# Fitting a nanobody to an NADH-flavin reductase

The target was an NADH-flavin reductase from Betaproteobacteria, possibly just one domain of it. Its site consisted mostly of loops, with some helix and strand, and mixed acidic side chains with hydrophobic ones.

Target sequence: MVVGGAGSLEVAPGVQLVDTPEFPEQWKASALGAREALNLLRAETELNWTLLSPSAMLQPGQRTGQFRLGKDQLLVDAEGNSHISVEDYAVAMIDELEKGEHPRSRFTVGY

Starting nanobody: QVQLQESGGGLVQAGGSLRLSCAVSGSVSSINYHGWYRQAPGKQREFVASILSDGRTYYRDSVKGRFTISRDNAKNTVYLQMNSLKPEDTAVYYCNAKNPGASLGHYAYEYWGQGTQVTVSS

Structure prediction before any mutation:
Amino acid sequence: MVVGGAGSLEVAPGVQLVDTPEFPEQWKASALGAREALNLLRAETELNWTLLSPSAMLQPGQRTGQFRLGKDQLLVDAEGNSHISVEDYAVAMIDELEKGEHPRSRFTVGY
Amino acid sequence: QVQLQESGGGLVQAGGSLRLSCAVSGSVSSINYHGWYRQAPGKQREFVASILSDGRTYYRDSVKGRFTISRDNAKNTVYLQMNSLKPEDTAVYYCNAKNPGASLGHYAYEYWGQGTQVTVSS
Repeated sequence: MVVGGAGSLEVAPGVQLVDTPEFPEQWKASALGAREALNLLRAETELNWTLLSPSAMLQPGQRTGQFRLGKDQLLVDAEGNSHISVEDYAVAMIDELEKGEHPRSRFTVGY
Repeated sequence: QVQLQESGGGLVQAGGSLRLSCAVSGSVSSINYHGWYRQAPGKQREFVASILSDGRTYYRDSVKGRFTISRDNAKNTVYLQMNSLKPEDTAVYYCNAKNPGASLGHYAYEYWGQGTQVTVSS
């Protein structure tokens, strides 16, 4: 189980978040590194890997147990925000460790 | 920089219909969210409807079935079709847009129009 970044999630078909003009410069190097890590994992043929990308905003909040799962697209709520609490990110991670529903793939979590 | 201009507001009898338009100009290719909000005098601005770049739509419960949000990408215009209007729908309606980076520094990448008045008389 690998902690991923949000930068490689798509905001439109073929357009990743880190490649948008407004992506904050201070996070770009780490987001590109996380994208490269995912690219390397996708070429892996022997390890049983899973990577969980957060929503664009990952912040301390509350453990609610109420969230959506996605694949390669950035999850955005009804008001256009992409967010998840650290607590619920951890719940989604533990749920996957117990269920194994995303073998050799990246998934994402958001409200 | 993105600019939003609402139009289509006005005075209408209860039960009537209006279509609001939001013309979007500037760096529109980076926008993945459009929304409509409204504010009545003395009340807080409230969410009405939104549309994502993937076509998903969301509605405030009180307007579901009466209002429809849509987008014409060729015209860079977002619409709010408002049917079965009620006096409680009276408000200034604001168009909203966001780009993907707004989630990382939200307030710096959010855009608002100047508003259009909708008045529903009984």

Every structure and binding outcome here was computed, and none was measured. Numbering runs sequentially along each chain, without an antibody scheme. Mutations always refer to the binder, and each variant was made from the incumbent, the best design so far.

## 1. S53F and G101P

In CDR2, Ser53 hydrogen-bonded to the backbone of target Val11, while Gly101 in CDR3 grazed target Leu17 and Glu22. Once both were mutated, the predicted grip was looser than the incumbent's. No reliable pose emerged. Phenylalanine lacks serine's hydroxyl and proline restricts the backbone, so either could have been responsible.

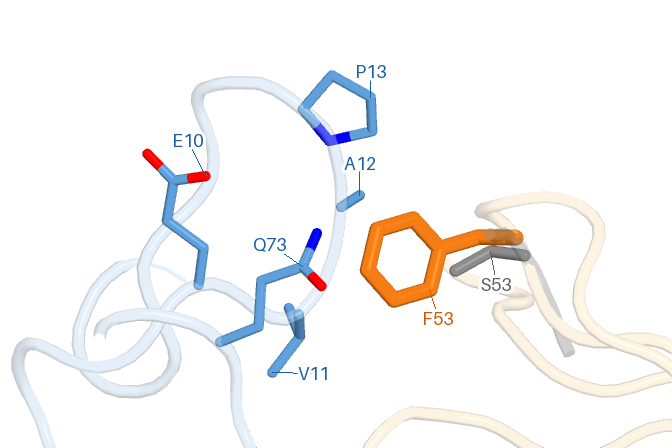
S53F near target Val11, Ala12 and Pro13, with the old side chain gray, the new one orange and target residues blue. Dashes in these pictures mark polar contacts in a single prediction; the text goes by what most predictions agree on, which may be fewer bonds.

## 2. Y33E and L104F

CDR1's Tyr33 bonded to the target's Ala78 backbone and lay against Glu79 and Gly80. CDR3's Leu104 touched target Phe23, Pro24, Trp27 and Ala56. In the prediction, this pair hurt binding badly. The pose was uncertain, but glutamate may have repelled target Glu79, and phenylalanine may have fitted leucine's space poorly.

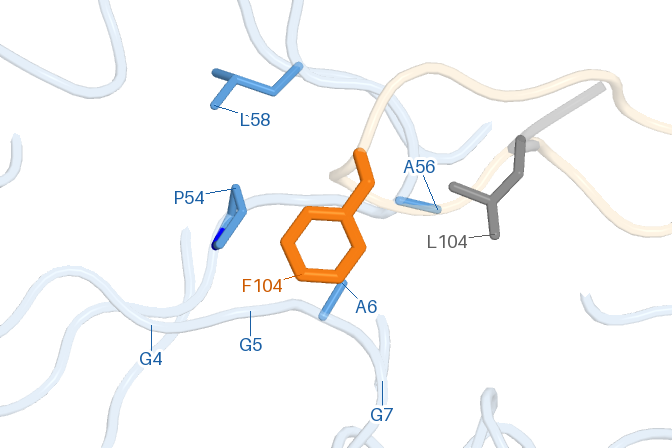
L104F laid onto the earlier design's pose, near target Pro54, Ala56 and Leu58.

## 3. S30P, S50L, S53T and Y109F

The three serines hydrogen-bonded, respectively, to target Glu22 and the backbones of Ala78 and Val11. Tyr109 rested on target Glu22. Variant against incumbent, the predicted advantage went to the incumbent. No dependable pose was found, though removing three hydroxyls plausibly cost polar contacts.

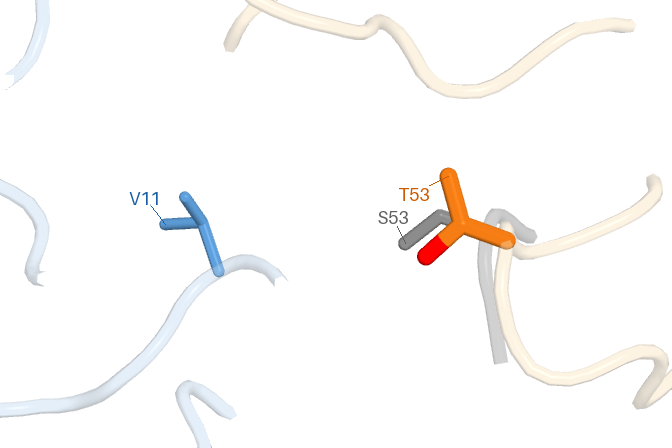
S53T beside target Val11, superimposed on the earlier design's pose.

## 4. S103Q and L104D

Ser103 brushed target Ala56, Met57 and Ser82, while Leu104 occupied the hydrophobic patch around target Trp27. Introducing these mutations brought a decline in predicted binding. The placement was unresolved, but burying aspartate's charge in that patch would probably be costly.

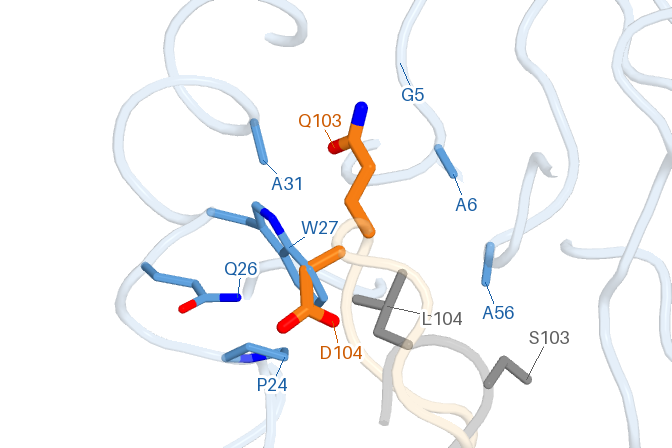
S103Q and L104D laid onto the earlier design's pose, near target Pro24, Trp27 and Ala56.

## 5. S50L and L52D

In CDR2, Ser50 bonded to the target's Ala78 backbone and Leu52 leaned on its Val76. With both mutations in place, the binder was predicted to underperform the incumbent. It had no convincing pose. Leucine cannot make serine's bond, and aspartate seemed ill suited to a valine flanked by acidic residues.

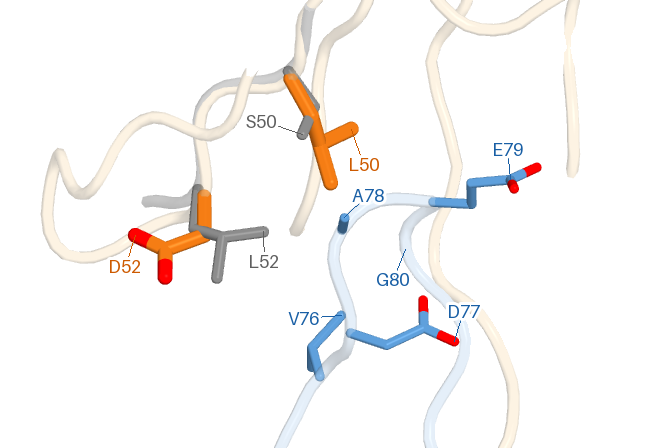
L52D and S50L superimposed on the earlier design's pose, beside target Val76 through Gly80.

## 6. L52F, N99T, G101L and H106V

Leu52 touched target Val76, Asn99 lay on Glu22, and Gly101 skimmed Leu17 and Glu22. His106 had no consistent partner. Mutated this way, the binder was expected to bind more strongly, and it became the incumbent.

Phe52 covered target Val76 and Gly80, Leu101 reached Thr20, Glu22 and Phe23, and Val106 grazed Trp27. Thr99 lacked a steady contact. The pose shifted, and hydrogen bonds from binder Ser30, Tyr33 and Ser53 disappeared. Added hydrophobic packing probably outweighed those losses, though no mutation could be credited alone.

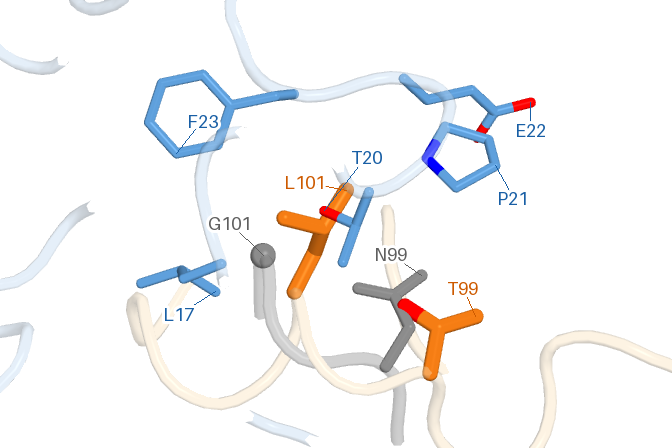
G101L and N99T near target Leu17, Thr20, Glu22 and Phe23.

## 7. F52N and G105Y

Phe52 covered target Val76 and Gly80, and Gly105 just reached target Met57. After these mutations, the modelled grip was far looser. No trustworthy pose remained. Asparagine gave up the ring's broad surface, while tyrosine may have crowded CDR3.

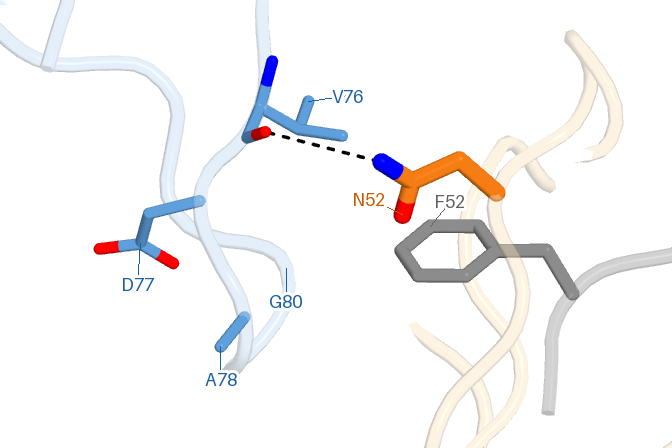
F52N beside target Val76, Asp77, Ala78 and Gly80.

## 8. Y33V and A108G

Tyr33 still lay against target Glu79 and Gly80, whereas Ala108 had no steady contact. The pair helped predicted binding and was carried forward.

Val33 only brushed those residues, and Gly108 stayed clear. However, Phe52 gained target Ala78, Leu101 gained Leu17, and Ser103 bonded to the Ser82 backbone. Smaller side chains may have let the loops settle closer.

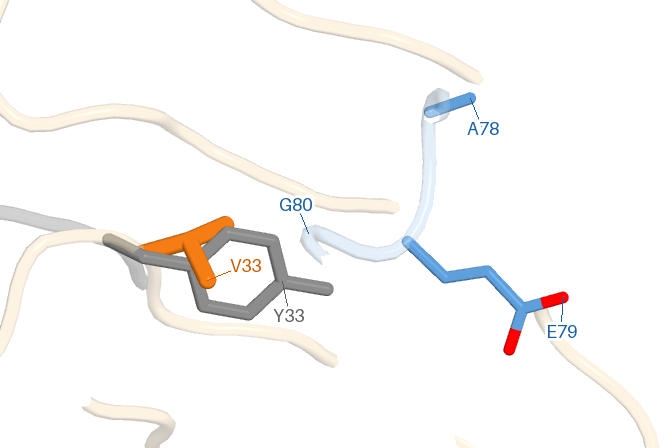
Y33V near target Ala78, Glu79 and Gly80.

## 9. N32L and Y109S

CDR1's Asn32 had no regular partner. Tyr109 bonded to the target's Glu22 backbone and touched Glu22 and Pro24. Against the incumbent, the computed advantage went to the variant, which took over.

Leu32 grazed target Val76 and Gly80, Ser109 lost contact, and Val106 now rested on target Pro24. Removing the tyrosine perhaps made room for that valine.

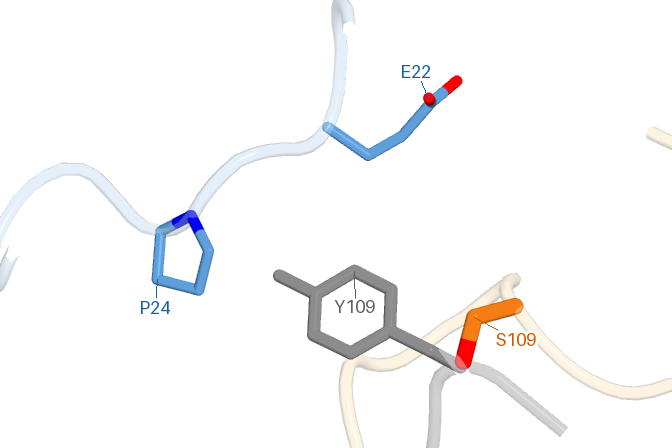
Y109S near target Glu22 and Pro24.

## 10. L32I, F52Y, Y58N and L101I

Leu32, Phe52 and Tyr58 together contacted target Val76, Ala78 and Gly80, while Leu101 lay on Leu17, Glu22 and Phe23. These mutations produced a steep decline in predicted binding. The pose was unreliable, and with both ends of the interface altered, the cause could not be assigned.

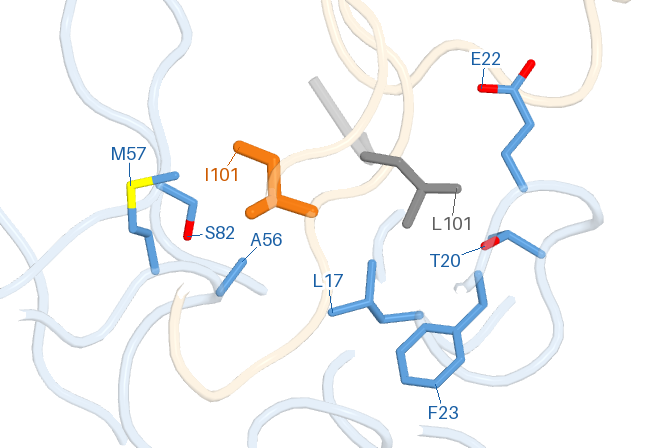
L101I near target Leu17, Thr20, Glu22 and Phe23.

## 11. Y107P

Tyr107 in CDR3 made no lasting target contact. With proline in place, the binder outperformed the incumbent in the prediction and replaced it.

Pro107 also stayed off the target, but Thr99 now touched and hydrogen-bonded to target Glu22, and Leu32 settled on Val76. Proline may have stiffened CDR3 in a useful shape.

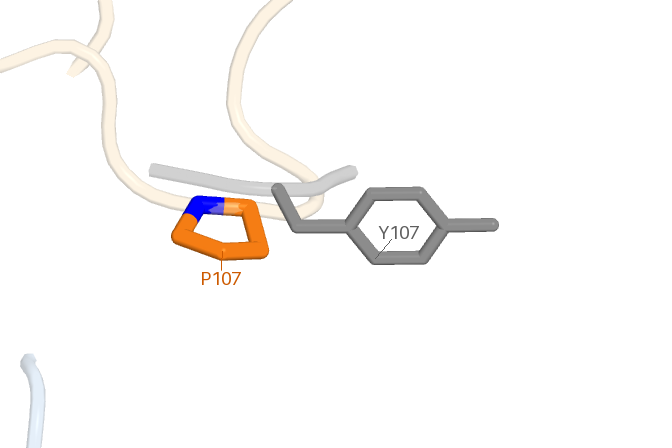
Y107P, with no target residue close enough to draw.

## 12. H34T and T57I

Neither His34 in CDR1 nor Thr57 in CDR2 steadily touched the target. With these mutations, the binder was expected to bind about as strongly, so the incumbent stayed.

Neither replacement made contact. Leu32 lost its packing on target Val76 and Thr99 lost Glu22, suggesting these contacts were not decisive.

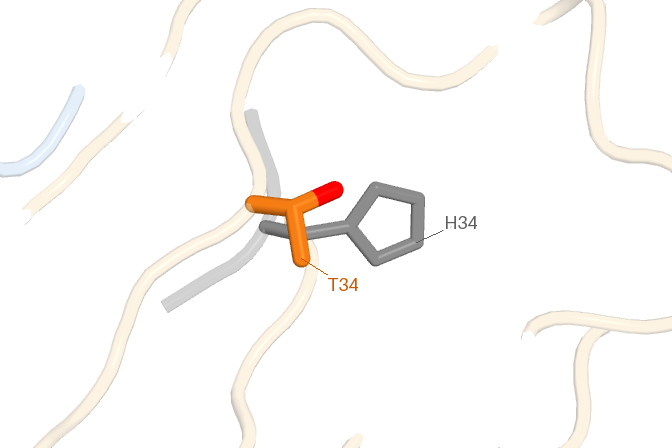
H34T, with no target residue within drawing range.

## 13. S30E and F52Y

Ser30 skimmed target Glu22, and Phe52 covered Val76, Ala78 and Gly80. Once they were mutated, the predicted grip loosened.

Glu30 found no partner. Tyr52 bonded to the target's Asp77 and Gly80 backbones but gave up Ala78, which binder Phe47 picked up. Thr99 lost target Glu22, and Leu101 lost its packing on Leu17. The new bonds may have pulled the binder askew, or Glu30 may have repelled Glu22.

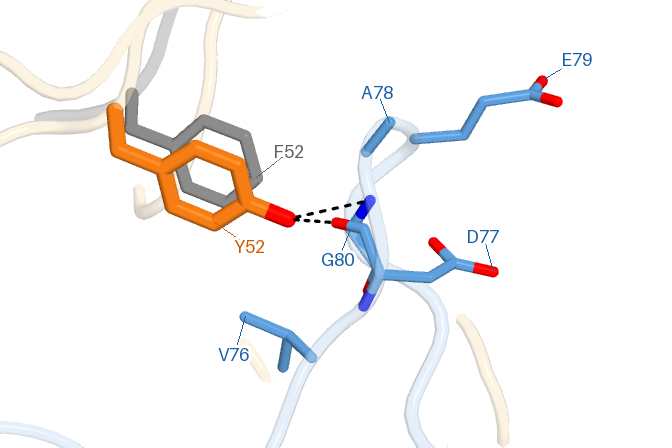
F52Y beside target Val76 through Gly80.

## 14. L101F and V106T

Leu101 lay on target Leu17, Glu22 and Phe23, and Val106 on Glu22, Pro24 and Trp27. This pair hurt computed binding severely.

Phe101 added target Thr20 and Pro24, but Thr106 only brushed Glu22 and Pro24. Thr99 lost its bond to Glu22, and Leu104 left Ala56. The ring may have displaced its neighbours, while threonine offered less hydrophobic surface.

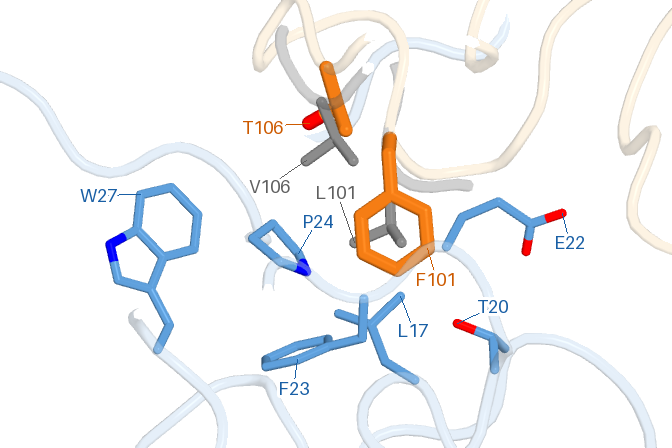
L101F and V106T near target Leu17, Phe23, Pro24 and Trp27.

## 15. V28T and T57I

Val28 in CDR1 and Thr57 both lacked steady target contacts. Here the predicted advantage went to the variant, and both mutations were kept.

Neither new residue engaged the target, so contacts did not explain the gain. T57I had earlier tied alongside H34T, but neither mutation was tried alone.

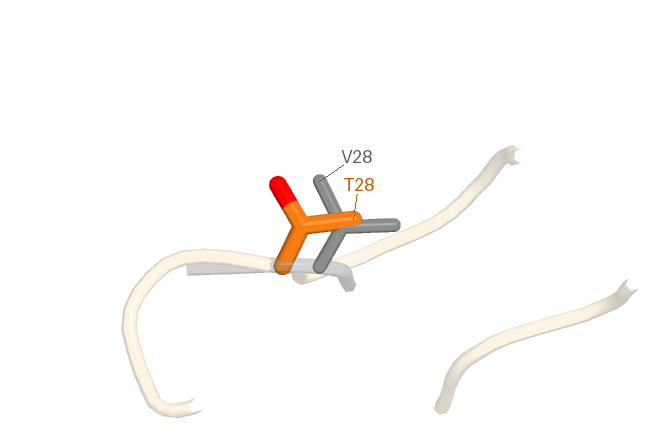
V28T, with no target residue near enough to show.

## 16. A102N

Ala102 in CDR3 lightly touched target Asn81. Introducing asparagine lowered predicted binding.

Asn102 hydrogen-bonded to target Asn81, while Ser103 gained packing on Ser82 and Leu104 on Phe23. However, Leu32 slipped from Val76 and Thr99 from Glu22. Similar losses had accompanied a tie in variant 12, so the cost may instead have come from stripping water off the amide or straining the loop.

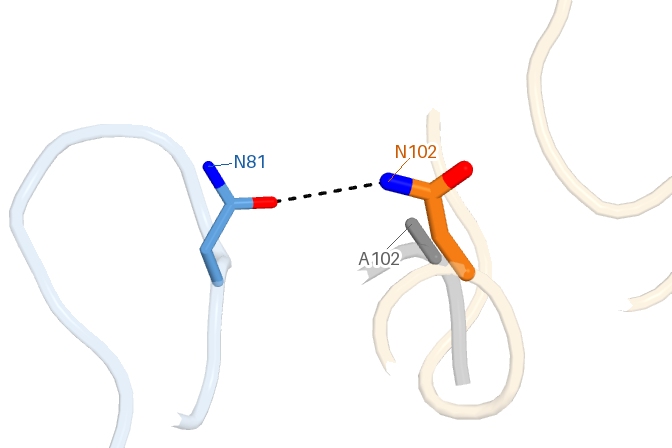
A102N beside target Asn81.

## 17. L101F and L104F

Leu101 touched target Leu17, Glu22 and Phe23, and Leu104 touched Trp27, Ala56 and Met57. With both rings in place, the binder fell far behind the incumbent in predicted binding.

The rings kept those partners, and Phe101 added target Pro24. Yet Val106 lost its packing on Glu22 and Trp27, and Thr99 its bond to Glu22. The extra bulk probably pushed the rest of CDR3 away.

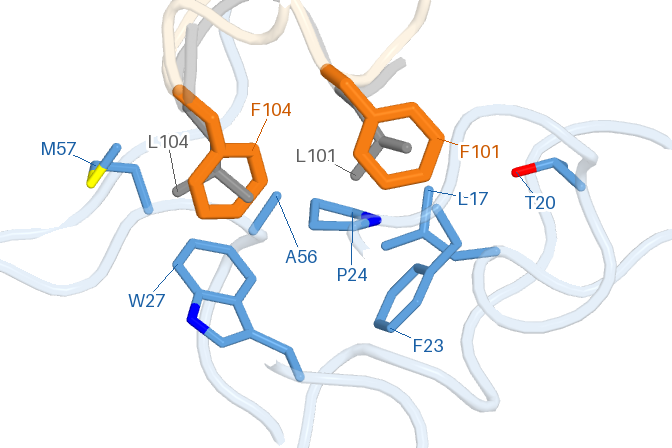
L101F and L104F near target Leu17, Phe23, Trp27 and Met57.

## What the target wants

Variant 15 was the best overall, with a confidently modelled interface and far better predicted binding than the start. It carried V28T, N32L, Y33V, L52F, T57I, N99T, G101L, H106V, Y107P, A108G and Y109S.

Final nanobody: QVQLQESGGGLVQAGGSLRLSCAVSGSTSSILVHGWYRQAPGKQREFVASIFSDGRIYYRDSVKGRFTISRDNAKNTVYLQMNSLKPEDTAVYYCNAKTPLASLGVPGSEYWGQGTQVTVSS

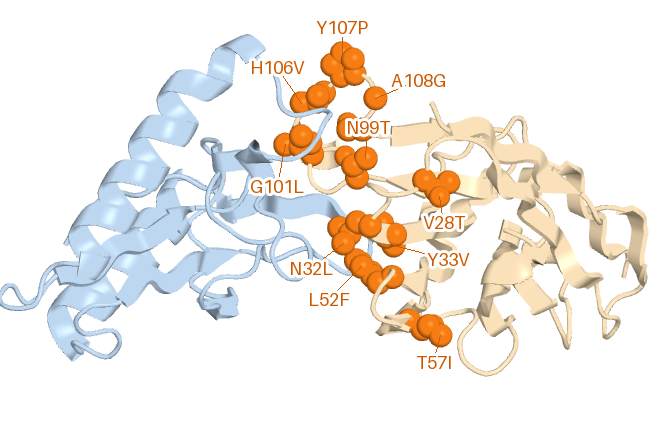
The final complex, with the target pale blue, the binder pale orange and side chains that differ from the start as orange spheres.

The predictions favored covering two regions. On the target's Val76–Gly80 stretch, binder Leu32, Phe47, Phe52 and Tyr58 supplied hydrophobic packing, with a plain aromatic ring preferred at position 52. Binder Tyr37 hydrogen-bonded to target Glu79, Lys98 to its backbone, and Ser50 to the Ala78 backbone.

In CDR3, the predictions favored aliphatic side chains: Leu101 against target Leu17 and Phe23, Leu104 against Trp27, Ala56 and Met57, and Val106 against Pro24 and Trp27. Binder Pro100 rested on target Val11, while the small hydroxyl residues Thr99 and Ser103 bonded to Glu22 and the Ser82 backbone. Proline suited position 107 without touching the target.

The predictions argued against phenylalanine at binder positions 101 and 104, polar replacements at 52, asparagine at 102 and new acidic residues at the interface. Most of these were tried only alongside other mutations, so individual blame remained uncertain. Across the variants, an extra hydrogen bond or a bigger side chain was no guarantee of better predicted binding.